The target was a SinR-like protein, or possibly one domain of it: MSVYAITYDLKKPNQDYDDLNEKIKSLGAYSKRFDSFWLVDSSLSASEIRDKLKKEIDSDDSLLVIETKKHWASFNLAEGACKWLKSESRTF

The starting binder was a nanobody, numbered sequentially along its chain: QVQLVESGGGLAKPGGSLRLSCVATGTTGLIIPMGWYRQAPGKDRELVAEISLKGKTDYADSVKGRFTISRDDAKNAVYLQMSDLKSEDTAVYYCNIKVAYFRRGDEWSEAYWGQGTRVTVSS

A model of the two together, with the target as the first chain:
Amino acid sequence: MSVYAITYDLKKPNQDYDDLNEKIKSLGAYSKRFDSFWLVDSSLSASEIRDKLKKEIDSDDSLLVIETKKHWASFNLAEGACKWLKSESRTF
Amino acid sequence: QVQLVESGGGLAKPGGSLRLSCVATGTTGLIIPMGWYRQAPGKDRELVAEISLKGKTDYADSVKGRFTISRDDAKNAVYLQMSDLKSEDTAVYYCNIKVAYFRRGDEWSEAYWGQGTRVTVSS
């Protein structure tokens, strides 16, 4: 289990990305606060996550999946996101 | 407090069938994905089947065509119909749900796991 940051740049902003969102939500417990940015607690590797998600985006879209460490800091981050990051359920 | 109650495991012969059930109680959020994982002795836990809120399913290659996942949102339940069972299906099966919470554009979820139900397939 690791906490991953997932971010992307989608070239077609008026398109419905419900399939991408559903796929991200299926990876594990998540925190969604910022646009085009997710935190996901998953047992998959970064490359496994990338391979699952790239099927839901176009070939000219960009995607980054990066494993995070527990030493985080924030300013004005929403209460839900902070509690999610502090939870004993997170495995950094 | 979220609790998952799993049932339906047990002993089966090759070619047989079992139906696993998992009922979630104590949720105050939306259950968005529901699924089944399994862990055989000496192996990592693997996804068996998952069903989205909209009913979209995803299966491990090893169970496609033999297992069927379904959900009943009125009961907060997920089911796994296992058919044509094989010895390699022997494992502890774990129910998994994710409960989503929403607050002013802030969305998050937590994953909850059942304690597991054993399935044994032997001649």
């Amino acid at each position: 289990m690791s906490v991953y940051a997932i971010t992307y740049d989608l070239k077609k902003p008026n398109q419905d990305y419900d399939d991408l969102n559903e796929k991200i939500k299926s990876l594990g417990a998540y925190s969604k606060r910022f646009d085009s940015f997710w935190l996901v607690d998953s047992s998959l590797s970064a490359s496994e996550i990338r391979d699952k998600l790239k099927k839901e985006i176009d070939s000219d879209d960009s995607l980054l999946v990066i494993e995070t460490k527990k030493h985080w800091a924030s300013f004005n981050l929403a209460e839900g996101a902070c509690k999610w990051l502090k939870s004993e359920s997170r495995t950094f | 407090q979220v609790q998952l109650v799993e049932s339906g495991g047990g002993l089966a012969k090759p070619g047989g069938s079992l139906r696993l059930s998992c009922v979630a109680t104590g949720t105050t959020g939306l259950i968005i994905p529901m699924g089944w994982y399994r862990q055989a002795p000496g192996k990592d836990r693997e996804l068996v089947a998952e069903i989205s809120l909209k009913g979209k399913t995803d299966y491990a290659d090893s169970v496609k065509g033999r297992f069927t996942i379904s959900r009943d949102d009125a009961k907060n339940a997920v089911y796994l119909q296992m058919s044509d069972l094989k010895s390699e299906d022997t494992a502890v099966y774990y129910c998994n749900i994710k409960v989503a919470y929403f607050r002013r554009g802030d969305e998050w979820s937590e994953a909850y796991w059942g304690q597991g139900t054993r399935v044994t397939v032997s001649s």

All structures and effects described here came from computed predictions of the interface, and none was confirmed by experiment.

The first variant, A100H, replaced a CDR3 alanine that only grazed target Y30. Predicted binding was reduced relative to the starting template. The complex could not be modelled reliably, perhaps because the imidazole needed more room than the site offered.

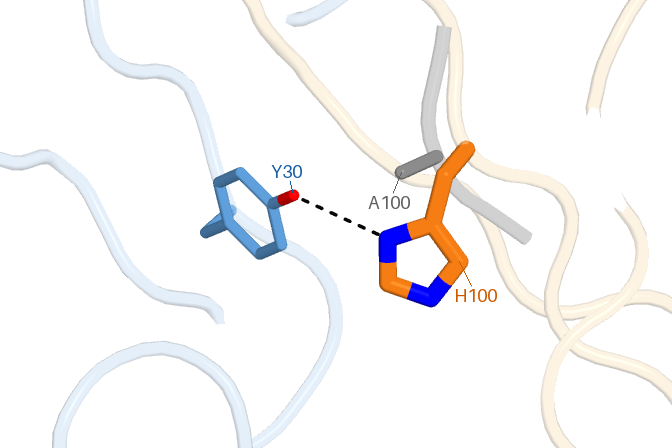
A100H beside target Y30, with the old side chain gray, the new one orange and the target blue. Only one of the repeated predictions is pictured each time, with dashes for its possible hydrogen bonds; the discussion ignores those that don't recur across predictions.

A100W put an indole in place of the same alanine next to target Y30. This was computed to be unfavorable. Again no dependable binding mode emerged, consistent with limited space for a ring.

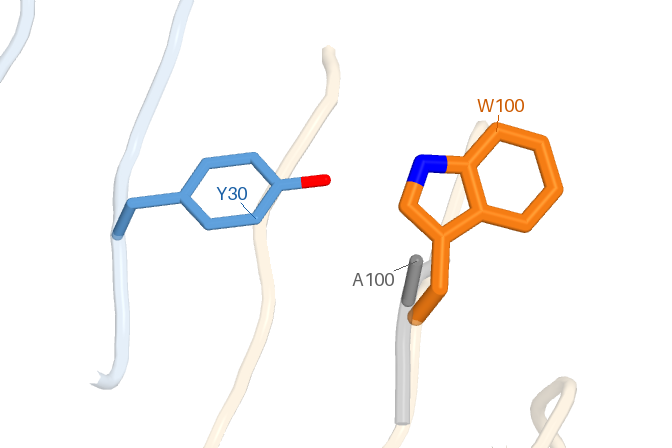
A100W beside target Y30.

A100V gave that alanine, with its light touch on target Y30, two extra methyl groups. The substitution was predicted to improve binding and entered the template. Valine still only brushed the tyrosine, while binder K98 traded contact with target G28 for a hydrogen bond to the target K25 backbone. A compact side chain may have adjusted the loop without crowding it.

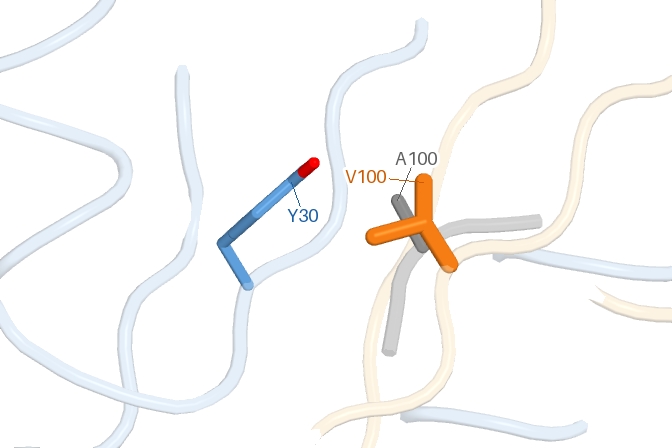
A100V beside target Y30.

G105W+D106Q+E107T altered three consecutive CDR3 residues. G105 had skimmed target K32 and R33, and D106 had lain against target R33, A78 and G80, hydrogen bonding to the backbone of G80 and A81. E107 had formed a salt bridge with target K25, a hydrogen bond and packing contact with target Y30, and a main-chain hydrogen bond with target K32. Predicted binding was sharply reduced, and the binder had no convincing placement. Losing two carboxylates and a flexible glycine could have been responsible, but the effects were inseparable.

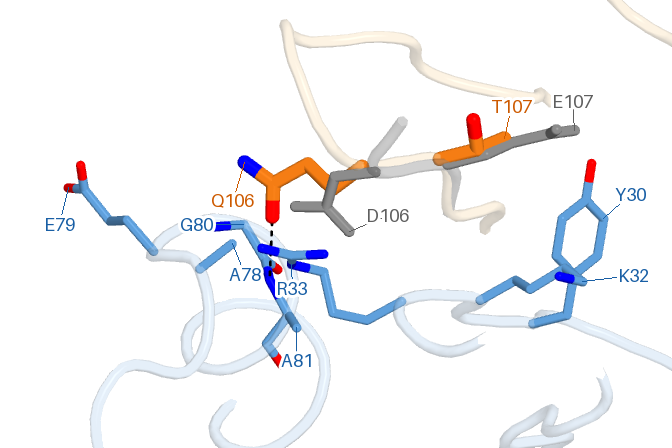
D106Q and E107T among target Y30, K32, R33 and A78 to A81.

P33Y+K98H+W108Y combined changes in CDR1 and CDR3. P33 had made no consistent contact, K98 had bonded to the target K25 backbone, and W108 had rested against target S31, G80 and W84. The combination was predicted to impair binding. With the modelled complex uncertain, no single substitution could be blamed.

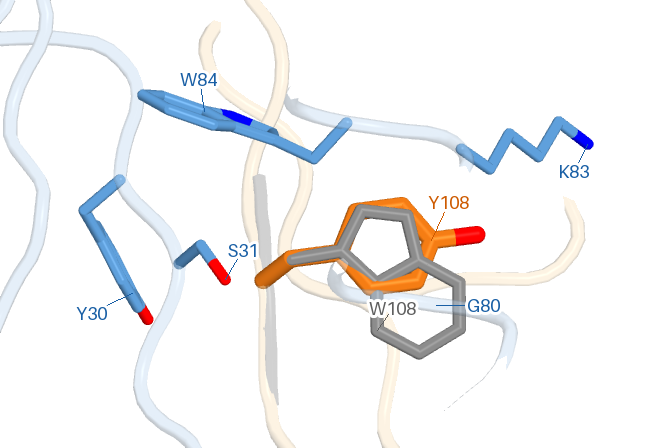
W108Y near target S31, G80 and W84.

W108L on its own replaced the indole lying against target S31, G80 and W84. It was computed to be unfavorable and gave no reliable complex. Leucine is hydrophobic too, so this patch probably called for the broad, flat face of a ring.

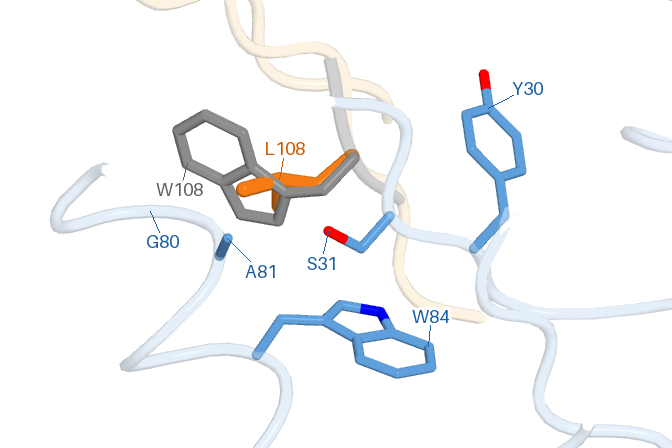
W108L near target S31, G80 and W84.

P33F exchanged the CDR1 proline, which had no lasting contact with the target, for a phenyl ring. It was predicted to boost binding and was carried forward. F33 settled against K25 and S26 on a target helix, and binder I32, K98 and V100 gained contacts with target K25, G28 and Y30, respectively. Binder K98 lost its hydrogen bond, and binder D106 its contact with target R33. The ring likely covered unused surface, including the aliphatic stem of the target lysine.

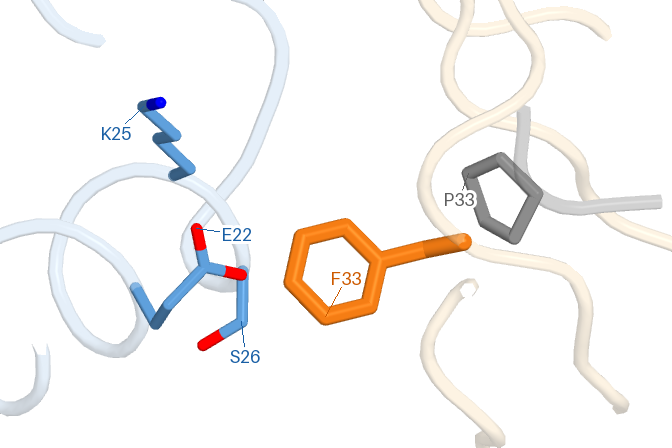
P33F beside target E22, K25 and S26.

E107V removed the glutamate that paired with target K25, lay against and bonded to target Y30, and made a main-chain bond with target K32. Predicted binding was greatly reduced, with no trustworthy arrangement of the two chains. A branched, nonpolar side chain may have fitted poorly in these polar surroundings.

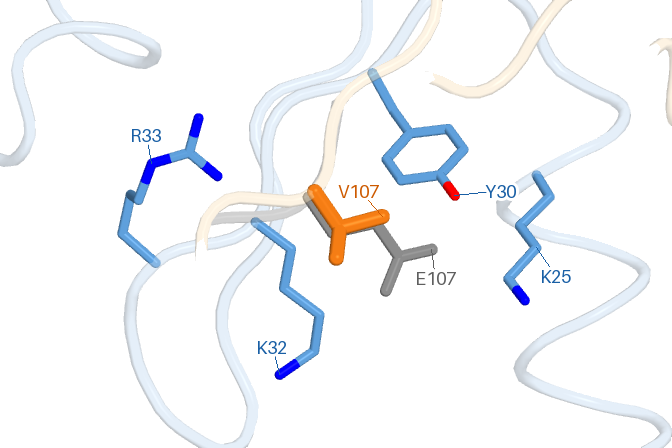
E107V among target K25, Y30, K32 and R33.

E50Q+V100A+W108Y touched both CDR2 and CDR3. E50 had only just reached target S26, V100 had leaned on target Y30, and W108 by then contacted only target W84. Predicted binding was improved, and all three substitutions were kept. Q50 hydrogen bonded to the target S26 backbone, plausibly because an amide can donate to a carbonyl whereas a carboxylate cannot. Y108 met target S31, G80 and W84, and the restored A100 merely grazed target Y30, which binder I32 now contacted. The credit could not be divided, but tyrosine at 108 was evidently acceptable in this setting.

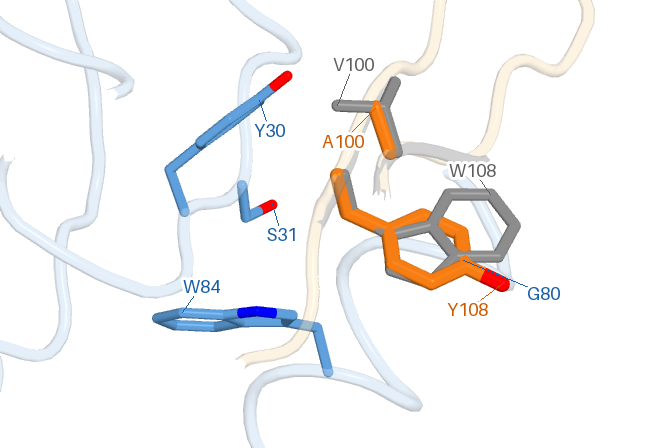
W108Y and V100A near target Y30, S31, G80 and W84.

Y108F removed the hydroxyl from the ring contacting target S31, G80 and W84. Predicted binding was essentially unchanged, and the template kept tyrosine. F108 retained only the contact with target W84, and binder D106 lost its bond to the target G80 backbone. An aromatic ring against the tryptophan seemed to be what mattered.

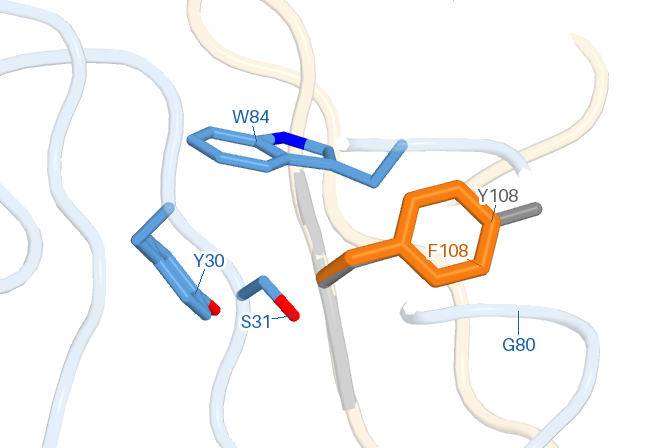
Y108F near target S31, G80 and W84.

S109V replaced a CDR3 serine that lay against target Y30, bonded to its backbone through both main chain and side chain, and accepted a main-chain hydrogen bond from target W84. It was predicted to diminish binding severely, and no credible complex was obtained. Valine lacks the hydroxyl, and its bulk probably also disturbed the close pairing with the target strand.

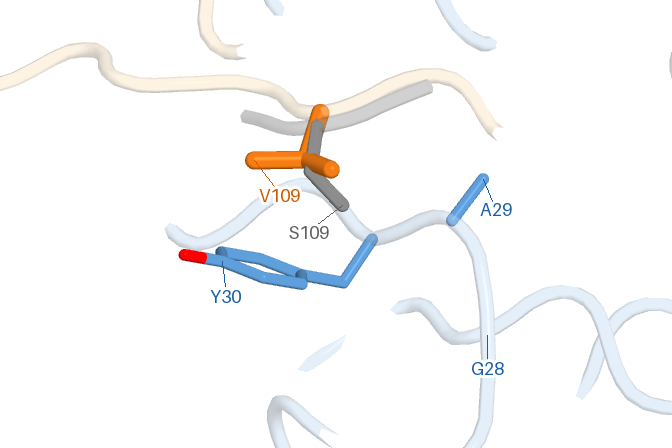
S109V beside target G28, A29 and Y30.

G105E+E107D changed the glycine that skimmed target R33 and shortened the glutamate that engaged target K25, Y30 and K32. The pair was computed to be favorable and became part of the template. E105 lay against target A78, while D107 kept only the main-chain bond to target K32. Binder I32 and Y108 lost contact with target Y30 and S31, respectively, and binder D106 lost its bond to target G80. The contacts did not readily explain the gain, though the salt bridge to target K25 appeared dispensable.

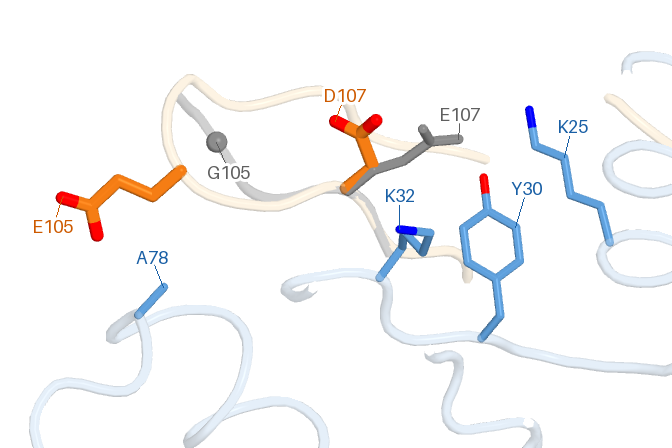
E107D and G105E near target K25, Y30, K32 and A78.

D107S removed the charge from a residue held only by its main-chain bond to target K32. Predicted binding was about the same, so aspartate stayed. Serine preserved that bond, although binder D106 drew away from target A78 and G80. Position 107 apparently worked through its backbone and could do without a negative charge.

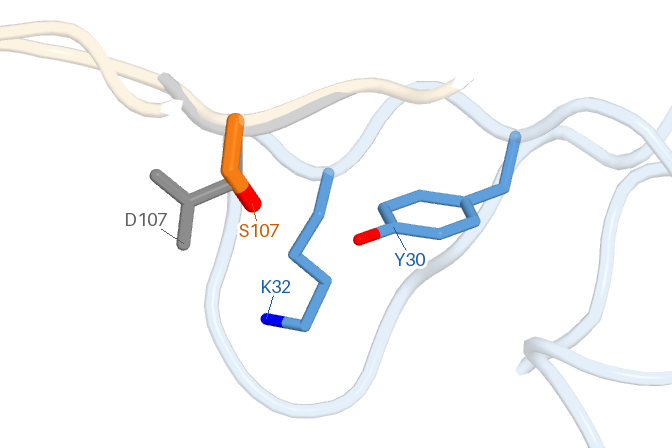
D107S beside target Y30 and K32.

D106N neutralized the aspartate that contacted target R33, A78 and G80 and bonded to the target A81 backbone. This was predicted to impair binding. N106 touched target R33 and A81 but lacked the hydrogen bond, and binder R103 left target G80, while binder Y108 regained target S31. Target G80 and A81 begin a helix, whose exposed backbone NH groups and partial positive charge would be expected to prefer a carboxylate.

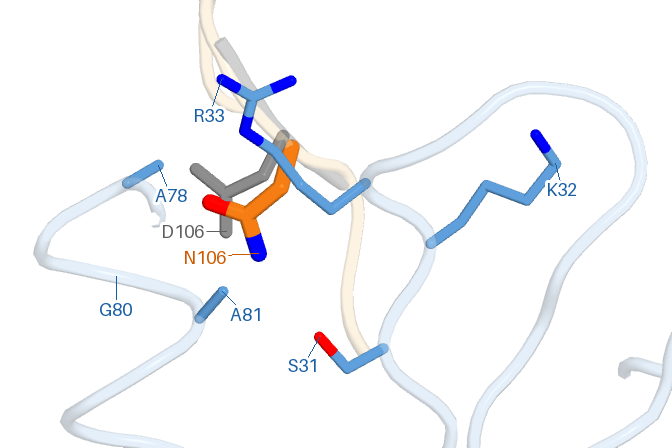
D106N near target R33, A78, G80 and A81.

I32K+F33S+Y108D made three hydrophobic positions polar. Binder I32 had contacted target K25, F33 had covered target K25 and S26, and Y108 had rested on target W84. Predicted binding was drastically reduced, leaving the binder's position unresolved. Stripping nonpolar surface from two patches at once was a likely cause, although individual contributions were unknown.

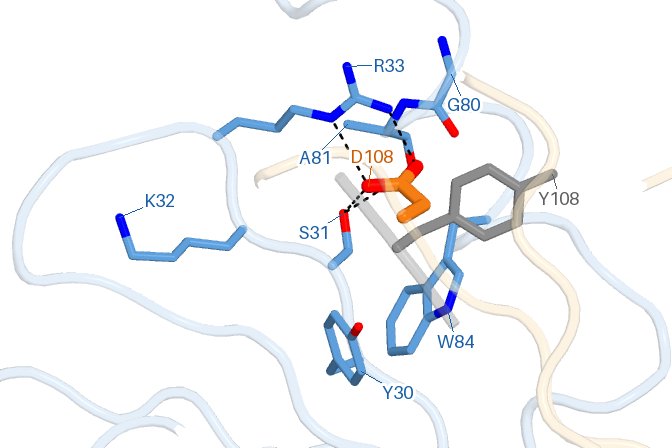
Y108D near target S31, G80 and W84.

Q50N shortened by one methylene the CDR2 glutamine bonded to the target S26 backbone. It was computed to be unfavorable. N50 made only glancing contact with that serine, suggesting that the amide needed the full reach of glutamine.

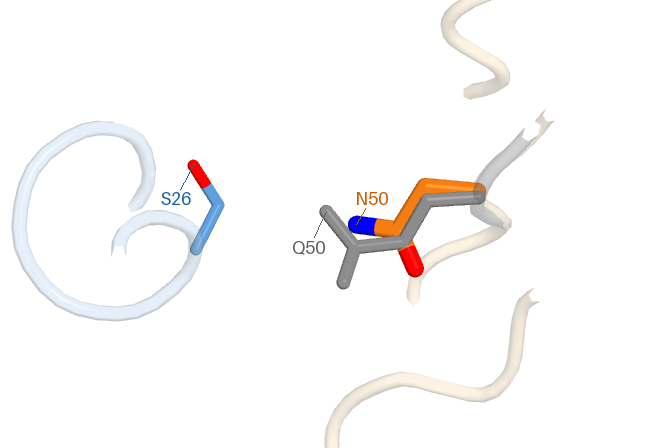
Q50N beside target S26.

D58I+D106S+D107R removed three aspartates. D58 in CDR2 had brushed target K52, D106 had sat against target R33, A78 and G80 while bonding to target A81, and D107 had paired with the target K32 backbone. The variant was predicted to diminish binding greatly and could not be placed with confidence. It may have suffered both from losing the carboxylate at the helix start and from bringing an arginine near target K25, K32 and R33.

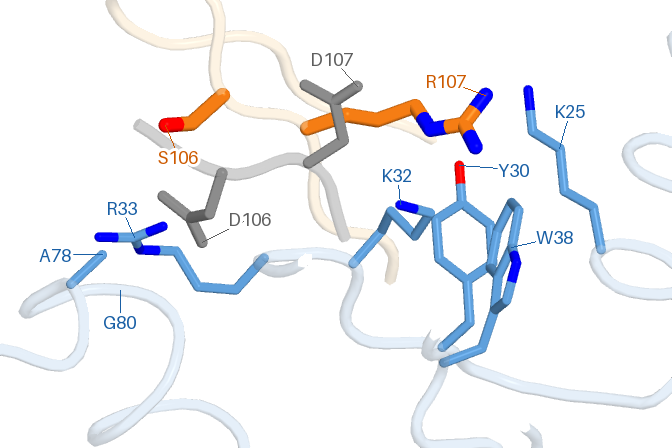
D106S and D107R laid onto the template's pose, near target K25, K32, R33, A78 and G80.

F33S alone took away the ring covering target K25 and S26. Predicted binding was strongly reduced. S33 made no persistent contact, and binder K98 lost its contact with target S26. Serine was presumably too small to span the gap, supporting a direct contribution from the phenyl ring.

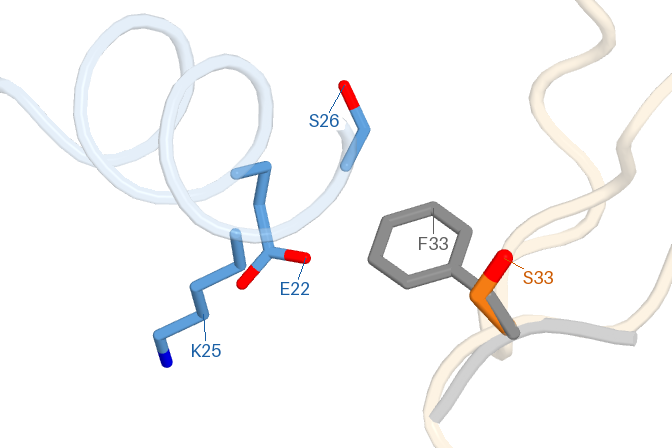
F33S beside target E22, K25 and S26.

The best design carried P33F+E50Q+G105E+E107D+W108Y, with alanine back at position 100. Its interface was modelled with confidence, and its predicted binding was greatly improved over the start. Its sequence was: QVQLVESGGGLAKPGGSLRLSCVATGTTGLIIFMGWYRQAPGKDRELVAQISLKGKTDYADSVKGRFTISRDDAKNAVYLQMSDLKSEDTAVYYCNIKVAYFRREDDYSEAYWGQGTRVTVSS

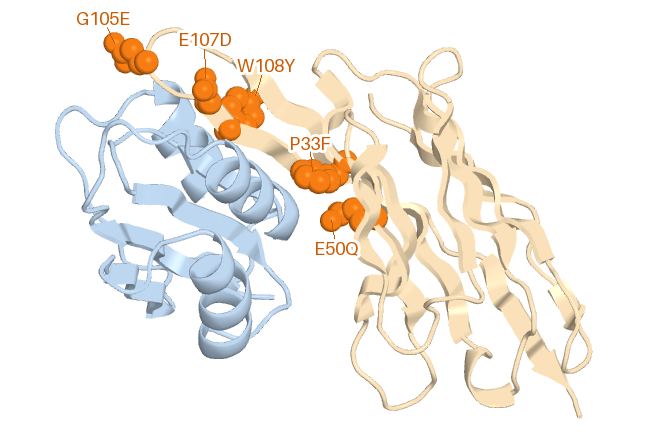
The final complex, with the target pale blue, the binder pale orange and side chains differing from the start as orange spheres.

The predictions favored a binder whose CDR3 paired with the target strand at Y30 and K32, using serine at binder position 109 and an unbranched or small polar residue at 107 (glutamate, aspartate or serine). On either side of 107, they favored aspartate at 106, facing the target helix start at G80 and A81, and an aromatic ring at 108, against target W84. At target K25 and S26, they favored phenylalanine at binder position 33 for packing and glutamine at 50 to reach the backbone. Binder I32, K98, R103, E105 and E110 also contacted the target, E110 through a salt bridge with target R90, but none was tested alone. Position 100 did best with a small side chain, alanine or valine. The models argued against rings at 100, valine at 107 or 109, asparagine at 50 or 106, leucine at 108 and serine at 33.